# Designing a minibinder against an acyl carrier protein

The target is an acyl carrier protein from Actinomycetes: MTIADIIKDILVTKLYVESSPDEIALDDHFHRDLGVDSLGFVELRYQVEEKFGISVSDDDFNPENFMSIGTLVAYIEKAQTAAVPAVK

The starting binder has 91 residues: SEEEEEELKRKIVRVYRTLVRAAKRLEEAGDEDDEENIRYIRWVLDLISDFLAILAEQIEESEDDPEEQEFYIEMYEELAEIYAELAKLLQ

Modelled complex:
Amino acid sequence: MTIADIIKDILVTKLYVESSPDEIALDDHFHRDLGVDSLGFVELRYQVEEKFGISVSDDDFNPENFMSIGTLVAYIEKAQTAAVPAVK
Amino acid sequence: SEEEEEELKRKIVRVYRTLVRAAKRLEEAGDEDDEENIRYIRWVLDLISDFLAILAEQIEESEDDPEEQEFYIEMYEELAEIYAELAKLLQ
Repeated sequence: MTIADIIKDILVTKLYVESSPDEIALDDHFHRDLGVDSLGFVELRYQVEEKFGISVSDDDFNPENFMSIGTLVAYIEKAQTAAVPAVK
Repeated sequence: SEEEEEELKRKIVRVYRTLVRAAKRLEEAGDEDDEENIRYIRWVLDLISDFLAILAEQIEESEDDPEEQEFYIEMYEELAEIYAELAKLLQ
């Protein structure tokens, strides 16, 4: 499964976005297009940390990184490469 | 269910802490007229507005538990004040 596939699964199963995974595109905006609210954004941050083993700092919890699925994928890829996670 | 109710409470506390921290960082950064900073302020204001509606619902649903209700009221009042202060940065 790709990073994008995992994010779409989080959106449907944890955030309860009305769209099906097949209807969700990489350039869909979380807030504007998918209706993610404050509970959803904070849950998305938590799920991203858990699913990908990264830490999302307060500086990184921002509209640039959390704009769309595509931007979040790019952020996750960068975070996984730049950080050497303390794997447990 | 009881498990779902407890999970919601944990999410509410997490959202509250996140929004307060974000707003305070933006207020301390001041009124930068950078378009990206303005978008960030608007994003946080939208999130606070959404969350205030959630808190209003929790205040109504917790009337049987005065300590819990008071906690949600205090969150609501603090964030409403923060919203007003943060919105001034857009003027």

Two binder helices face a hydrophobic patch formed by target L39, F41, V42, F61, P63 and F66, bordered by the target's acidic D37, E43, D58, D59 and E64. All structures and outcomes here are computed, and none comes from an experiment. Every replacement is made in the binder and judged against the current lead, initially the starting design.

## The acidic border

Does R21S bring any binding benefit?

Prediction: None; it is a liability. On helix 1, R21 forms a salt bridge with target D58, though it lies near the like-charged target R45. Serine hydrogen-bonds to D58, but may be too small to cover this edge.

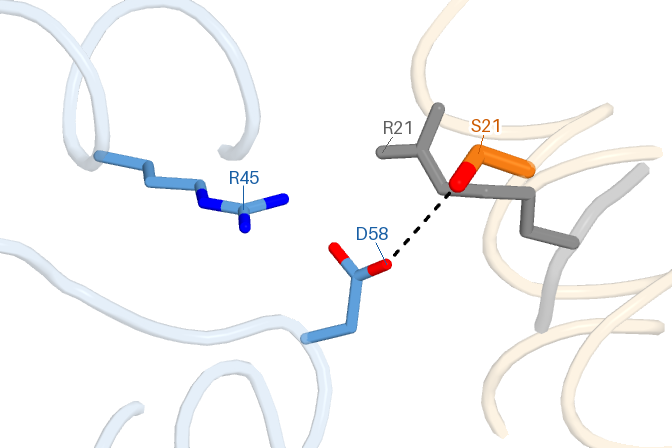
R21S near target R45 and D58, with the old side chain gray, the new one orange and target residues blue. The close-ups each come from a single predicted structure, whose polar contacts are dashed; a bond that most other predictions lack is treated as absent in the text.

Does K11R compromise binding relative to the current lead?

Prediction: No, it is a large improvement and becomes the current lead. On helix 1, K11 simply rests against target E43. Arginine keeps that contact, adds a salt bridge to it and hydrogen-bonds to the backbone of target K14. Its broad guanidinium group can serve both partners, which probably outweighs binder Y40 losing a hydrogen bond to the target F61 backbone.

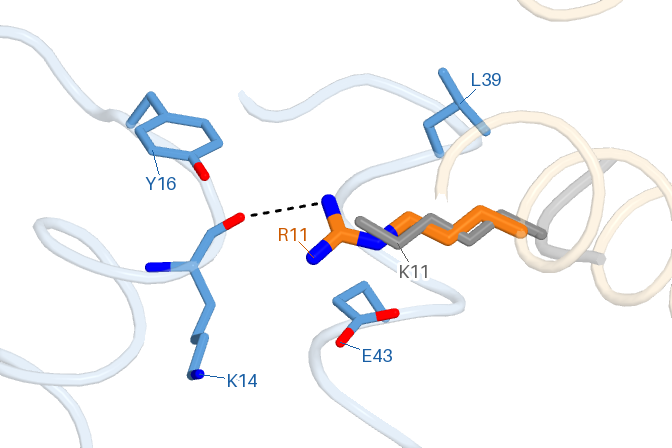
K11R with target K14, Y16, L39 and E43.

Does E36Y+I54A make the binder stick better?

Prediction: No, binding gets much worse. On helix 2, tyrosine trades a like-charge encounter with target E64 for packing against it, while A54 hardly reaches target L39, which isoleucine covered. The lost hydrophobic contact is a plausible cause, but the two replacements cannot be separated.

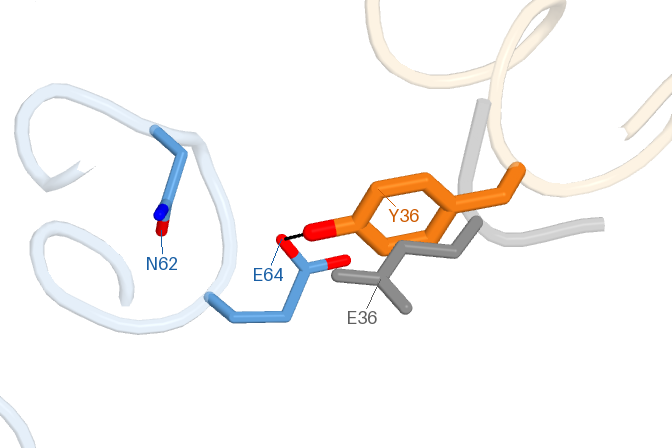
E36Y with target N62 and E64.

True or false: with R21S added alongside R11, the binder falls behind the current lead.

Prediction: True, it binds far less well. Again the salt bridge to target D58 gives way to a hydrogen bond, and the improvement at position 11 does not make serine acceptable here.

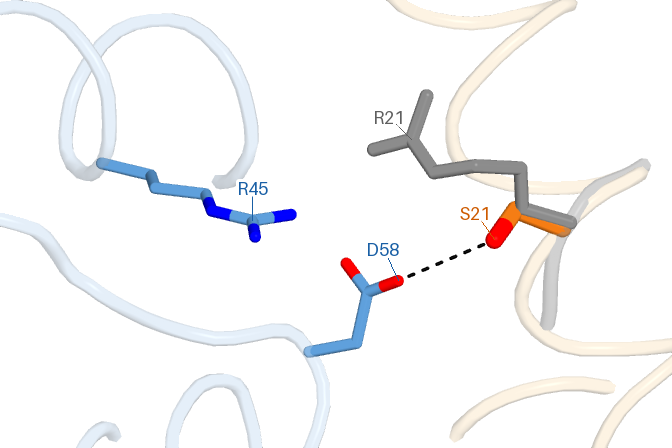
R21S with target R45 and D58.

## The hydrophobic centre

Does V15A give the target a stronger partner?

Prediction: Yes, a stronger one, and it becomes the current lead. On helix 1, valine touches target S38, L39 and V42, whereas alanine touches only V42. Binder I12 now reaches target L39, and binder R21 and Y40 gain contacts with target D58, although binder D50 leaves target D37. The smaller side chain may let the helices settle more comfortably.

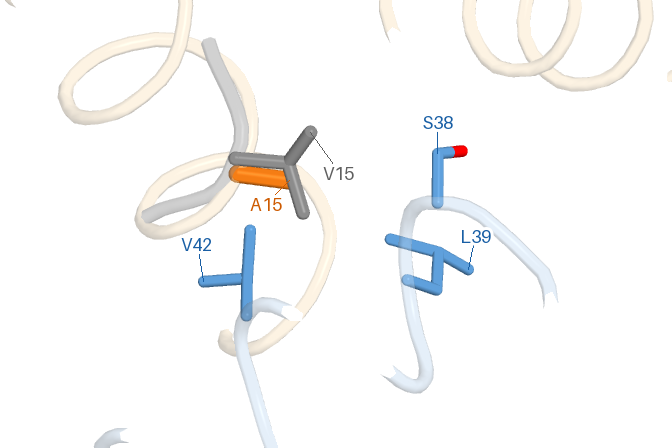
V15A with target S38, L39 and V42.

If built, would the A15G variant beat the current lead?

Prediction: Probably not; it would fall short. Glycine all but loses contact with target V42, and new packing of binder F51 on target S38 does not compensate. Alanine's methyl group probably both fills this space and steadies the helix.

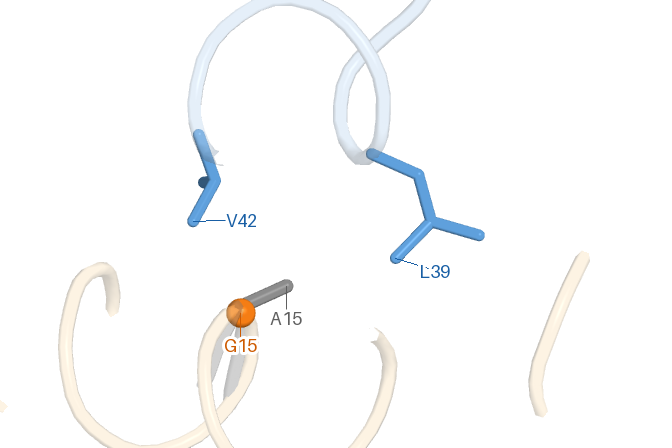
A15G with target L39 and V42.

Is there any binding benefit from W43L?

Prediction: None; it is a severe liability. From helix 2, W43 spreads across target F41, F61, N62, P63 and F66. With leucine, the binder cannot be placed reliably, so its contacts are unknown. Hydrophobicity alone seems insufficient without the broad indole ring.

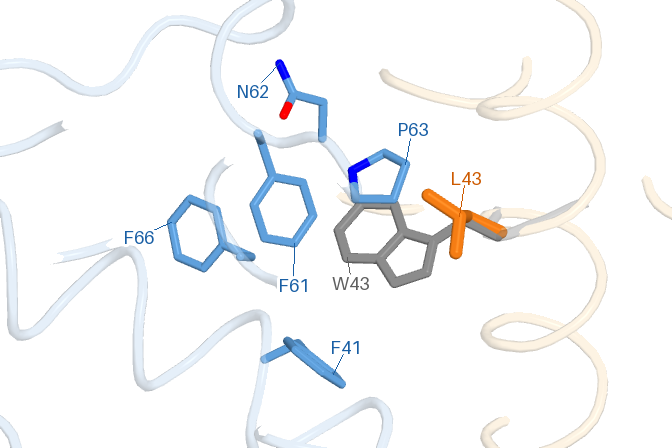
W43L, laid onto the earlier design's pose, with target F41, F61, N62, P63 and F66.

## Around the target's V42

Does R14K+F51M compromise binding?

Prediction: Yes, it does. On helix 1, R14 lies against target V42 and Y46 and forms a salt bridge with target E43; lysine keeps only the V42 contact. Binder R11 also loses its packing on E43 and its hydrogen bond to target K14. On helix 2, methionine rests on target S38, giving up F51's contact with target L39 and backbone hydrogen bond to S38. Despite a few new contacts elsewhere, either replacement could be responsible.

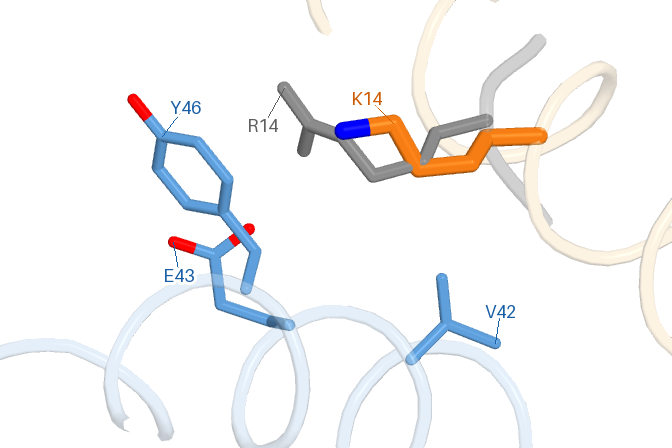
R14K with target V42, E43 and Y46.

Does R14F help the binder hold the target?

Prediction: No, binding is much worse. Phenylalanine retains target V42 but misses Y46 and cannot pair with E43. Binder R11 loses the same contacts again, suggesting that the two arginines work together.

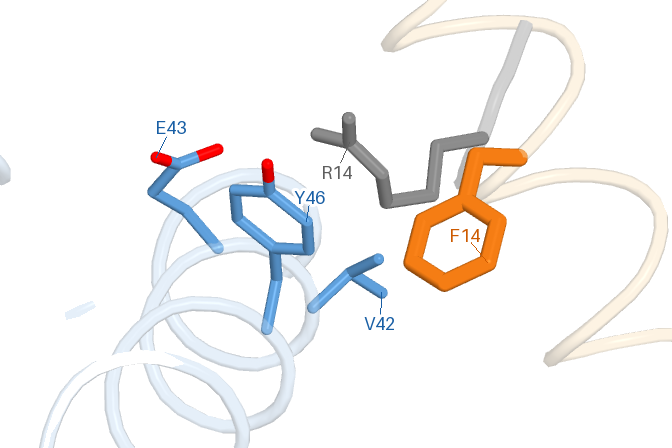
R14F with target V42, E43 and Y46.

True or false: T18F leaves the binder holding the target less well.

Prediction: True. On helix 1, threonine fits against target V42 and F61. The ring keeps F61 but exchanges V42 for target D58, while binder R21 and R25 lose their packing on D58 and binder Y40 its hydrogen bond to that residue's backbone. The extra bulk appears to crowd out useful neighbours.

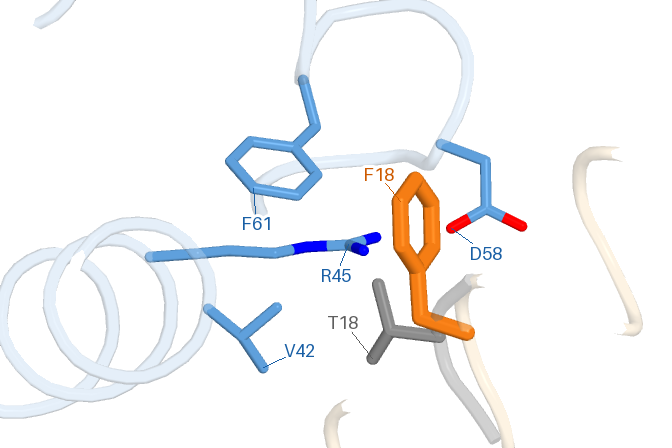
T18F with target V42, R45, D58 and F61.

Does R14T make for a stronger partner?

Prediction: No, a far weaker one. Short, uncharged threonine only grazes target V42 and loses Y46 and E43, and binder R11 is disturbed once more. Position 14 seems to need arginine's combination of reach and charge.

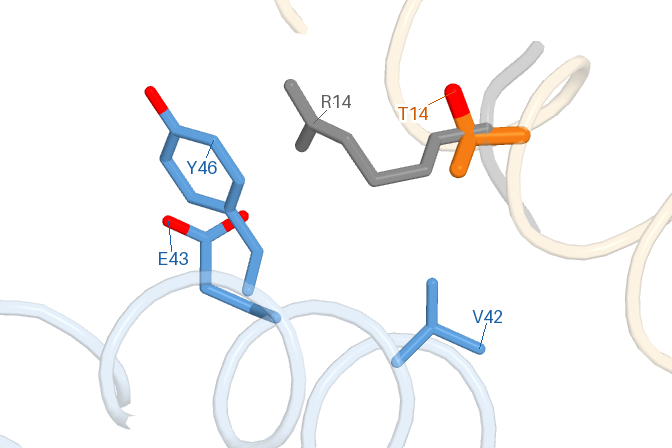
R14T with target V42, E43 and Y46.

## Helix 2 and the target's D58–E64 loop

Would a Y40S+D46W variant outdo the current lead?

Prediction: Most likely, yes, and both replacements are carried forward. Y40 lies along target F61, N62 and P63 and hydrogen-bonds to the backbone of target D58 and F61; serine merely brushes the loop. Meanwhile position 46, previously without a steady contact, lays its tryptophan against target H31, D37 and F41. That new surface may outweigh the losses, which include binder I12's contact with target L39, but neither replacement is tested alone.

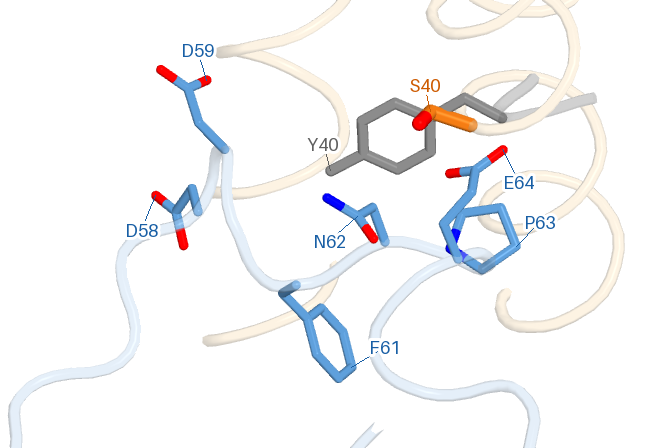
Y40S with target D58, D59, F61, N62, P63 and E64.

Does binding gain anything from W43E?

Prediction: Nothing; it suffers badly. Of tryptophan's partners, glutamate retains only target P63. Binder W46, L47 and F51 also lose contact with target D37, F61 and L39, respectively. A smaller, charged side chain is probably a poor match for this aromatic patch.

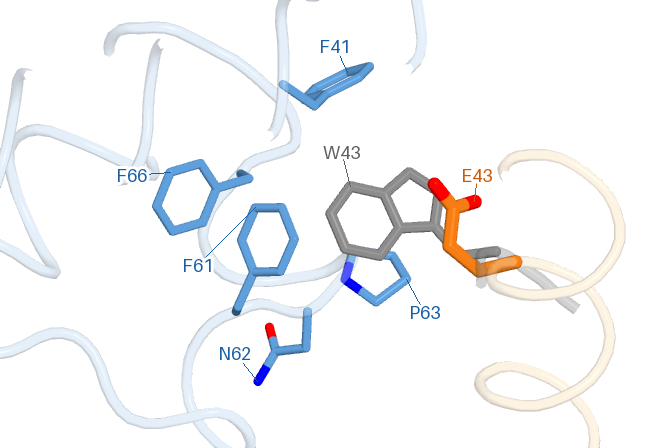
W43E with target F41, F61, N62, P63 and F66.

Does R21Y compromise binding?

Prediction: No, it roughly matches the current lead, which stays in place. Tyrosine scarcely contacts target D58, giving up the salt bridge but also removing the repulsion with target R45. Serine makes that same trade and fares worse, so the salt bridge alone cannot explain this position. Size may matter, though the contacts do not settle it.

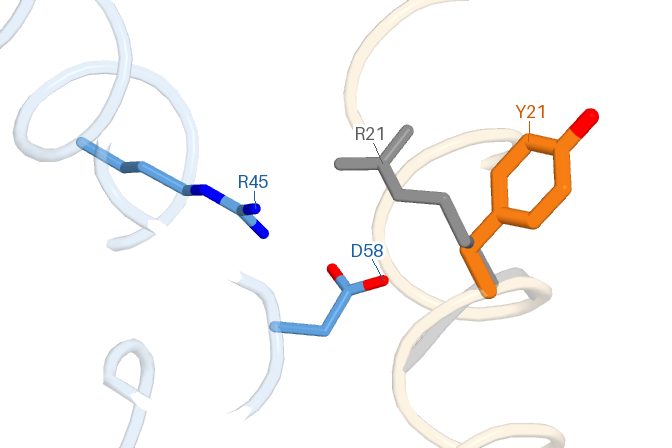
R21Y with target R45 and D58.

Does R39A tighten the binder's grip?

Prediction: No, binding stays about where it was, and R39 is kept. On helix 2, arginine forms a salt bridge with target E64, while alanine only skims target P63 and E64. This pairing may add little because water competes for charges at an interface's edge.

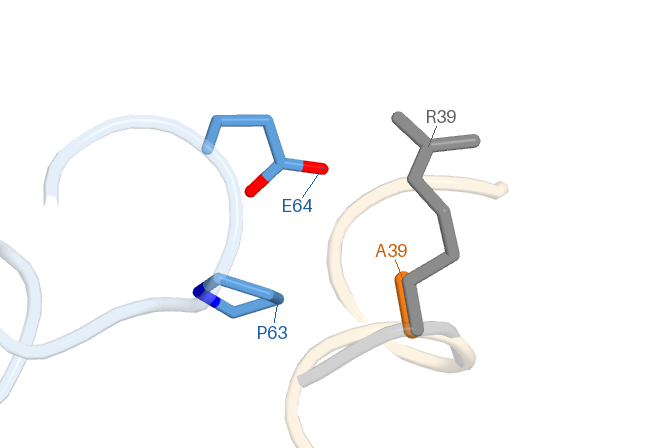
R39A with target P63 and E64.

True or false: with A22H+W43Q, the binder no longer binds as well as the current lead.

Prediction: True, and by a wide margin. On helix 1, histidine rests against target D58, which alanine hardly reached. Glutamine keeps only target P63, and binder L47 loses target F61, though binder I12 regains target L39. The other results at position 43 point to the missing tryptophan, while histidine's own effect is unknown.

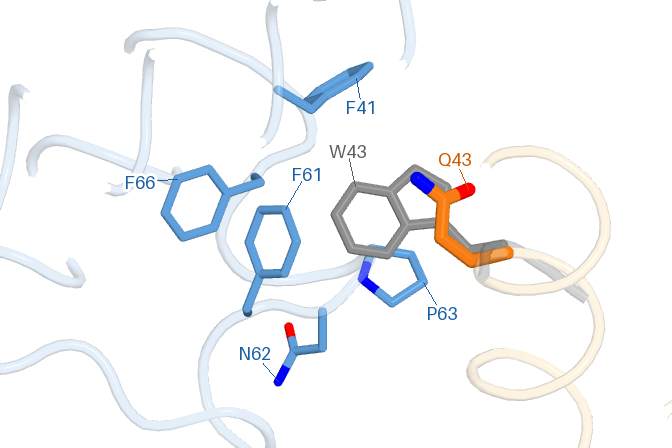
W43Q with target F41, F61, N62, P63 and F66.

Does F51Y offer the target a stronger partner?

Prediction: No, an equivalent one, so F51 remains. Both rings lie against target L39, and both residues make a backbone hydrogen bond to target S38. The hydroxyl finds no apparent partner, and binder T18 loses contact with target F61 at no evident cost.

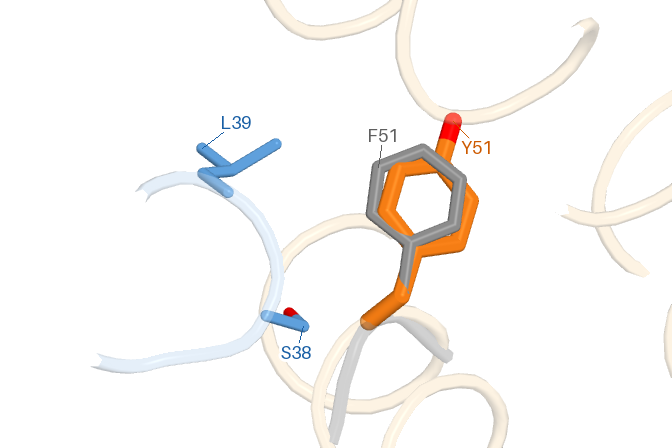
F51Y with target S38 and L39.

## What the target wants

The best design carries K11R+V15A+Y40S+D46W and is predicted to bind far better than the start, with a confidently modelled interface: SEEEEEELKRRIVRAYRTLVRAAKRLEEAGDEDDEENIRSIRWVLWLISDFLAILAEQIEESEDDPEEQEFYIEMYEELAEIYAELAKLLQ

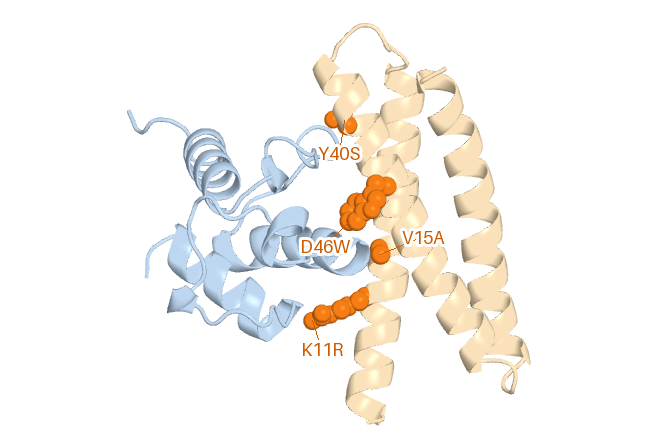
The final complex, with the target pale blue, the binder pale orange and side chains that differ from the start as orange spheres.

On helix 2, the predictions favor tryptophan at binder position 43, covering target F41, F61, P63 and F66. They also favor W46 together with S40, and accept phenylalanine or tyrosine at 51. Binder L47 and I54 extend the hydrophobic face toward target L39, although neither is varied alone.

On helix 1, they favor arginines at 11 and 14, both paired with target E43, and compact side chains against target V42: alanine at 15 and threonine at 18. Position 21 accepts arginine or tyrosine, and binder R39's salt bridge appears dispensable.

The changes to avoid, by these predictions, are smaller or polar side chains at 43, loss of arginine at 14, glycine at 15, a bulky ring at 18 and serine at 21.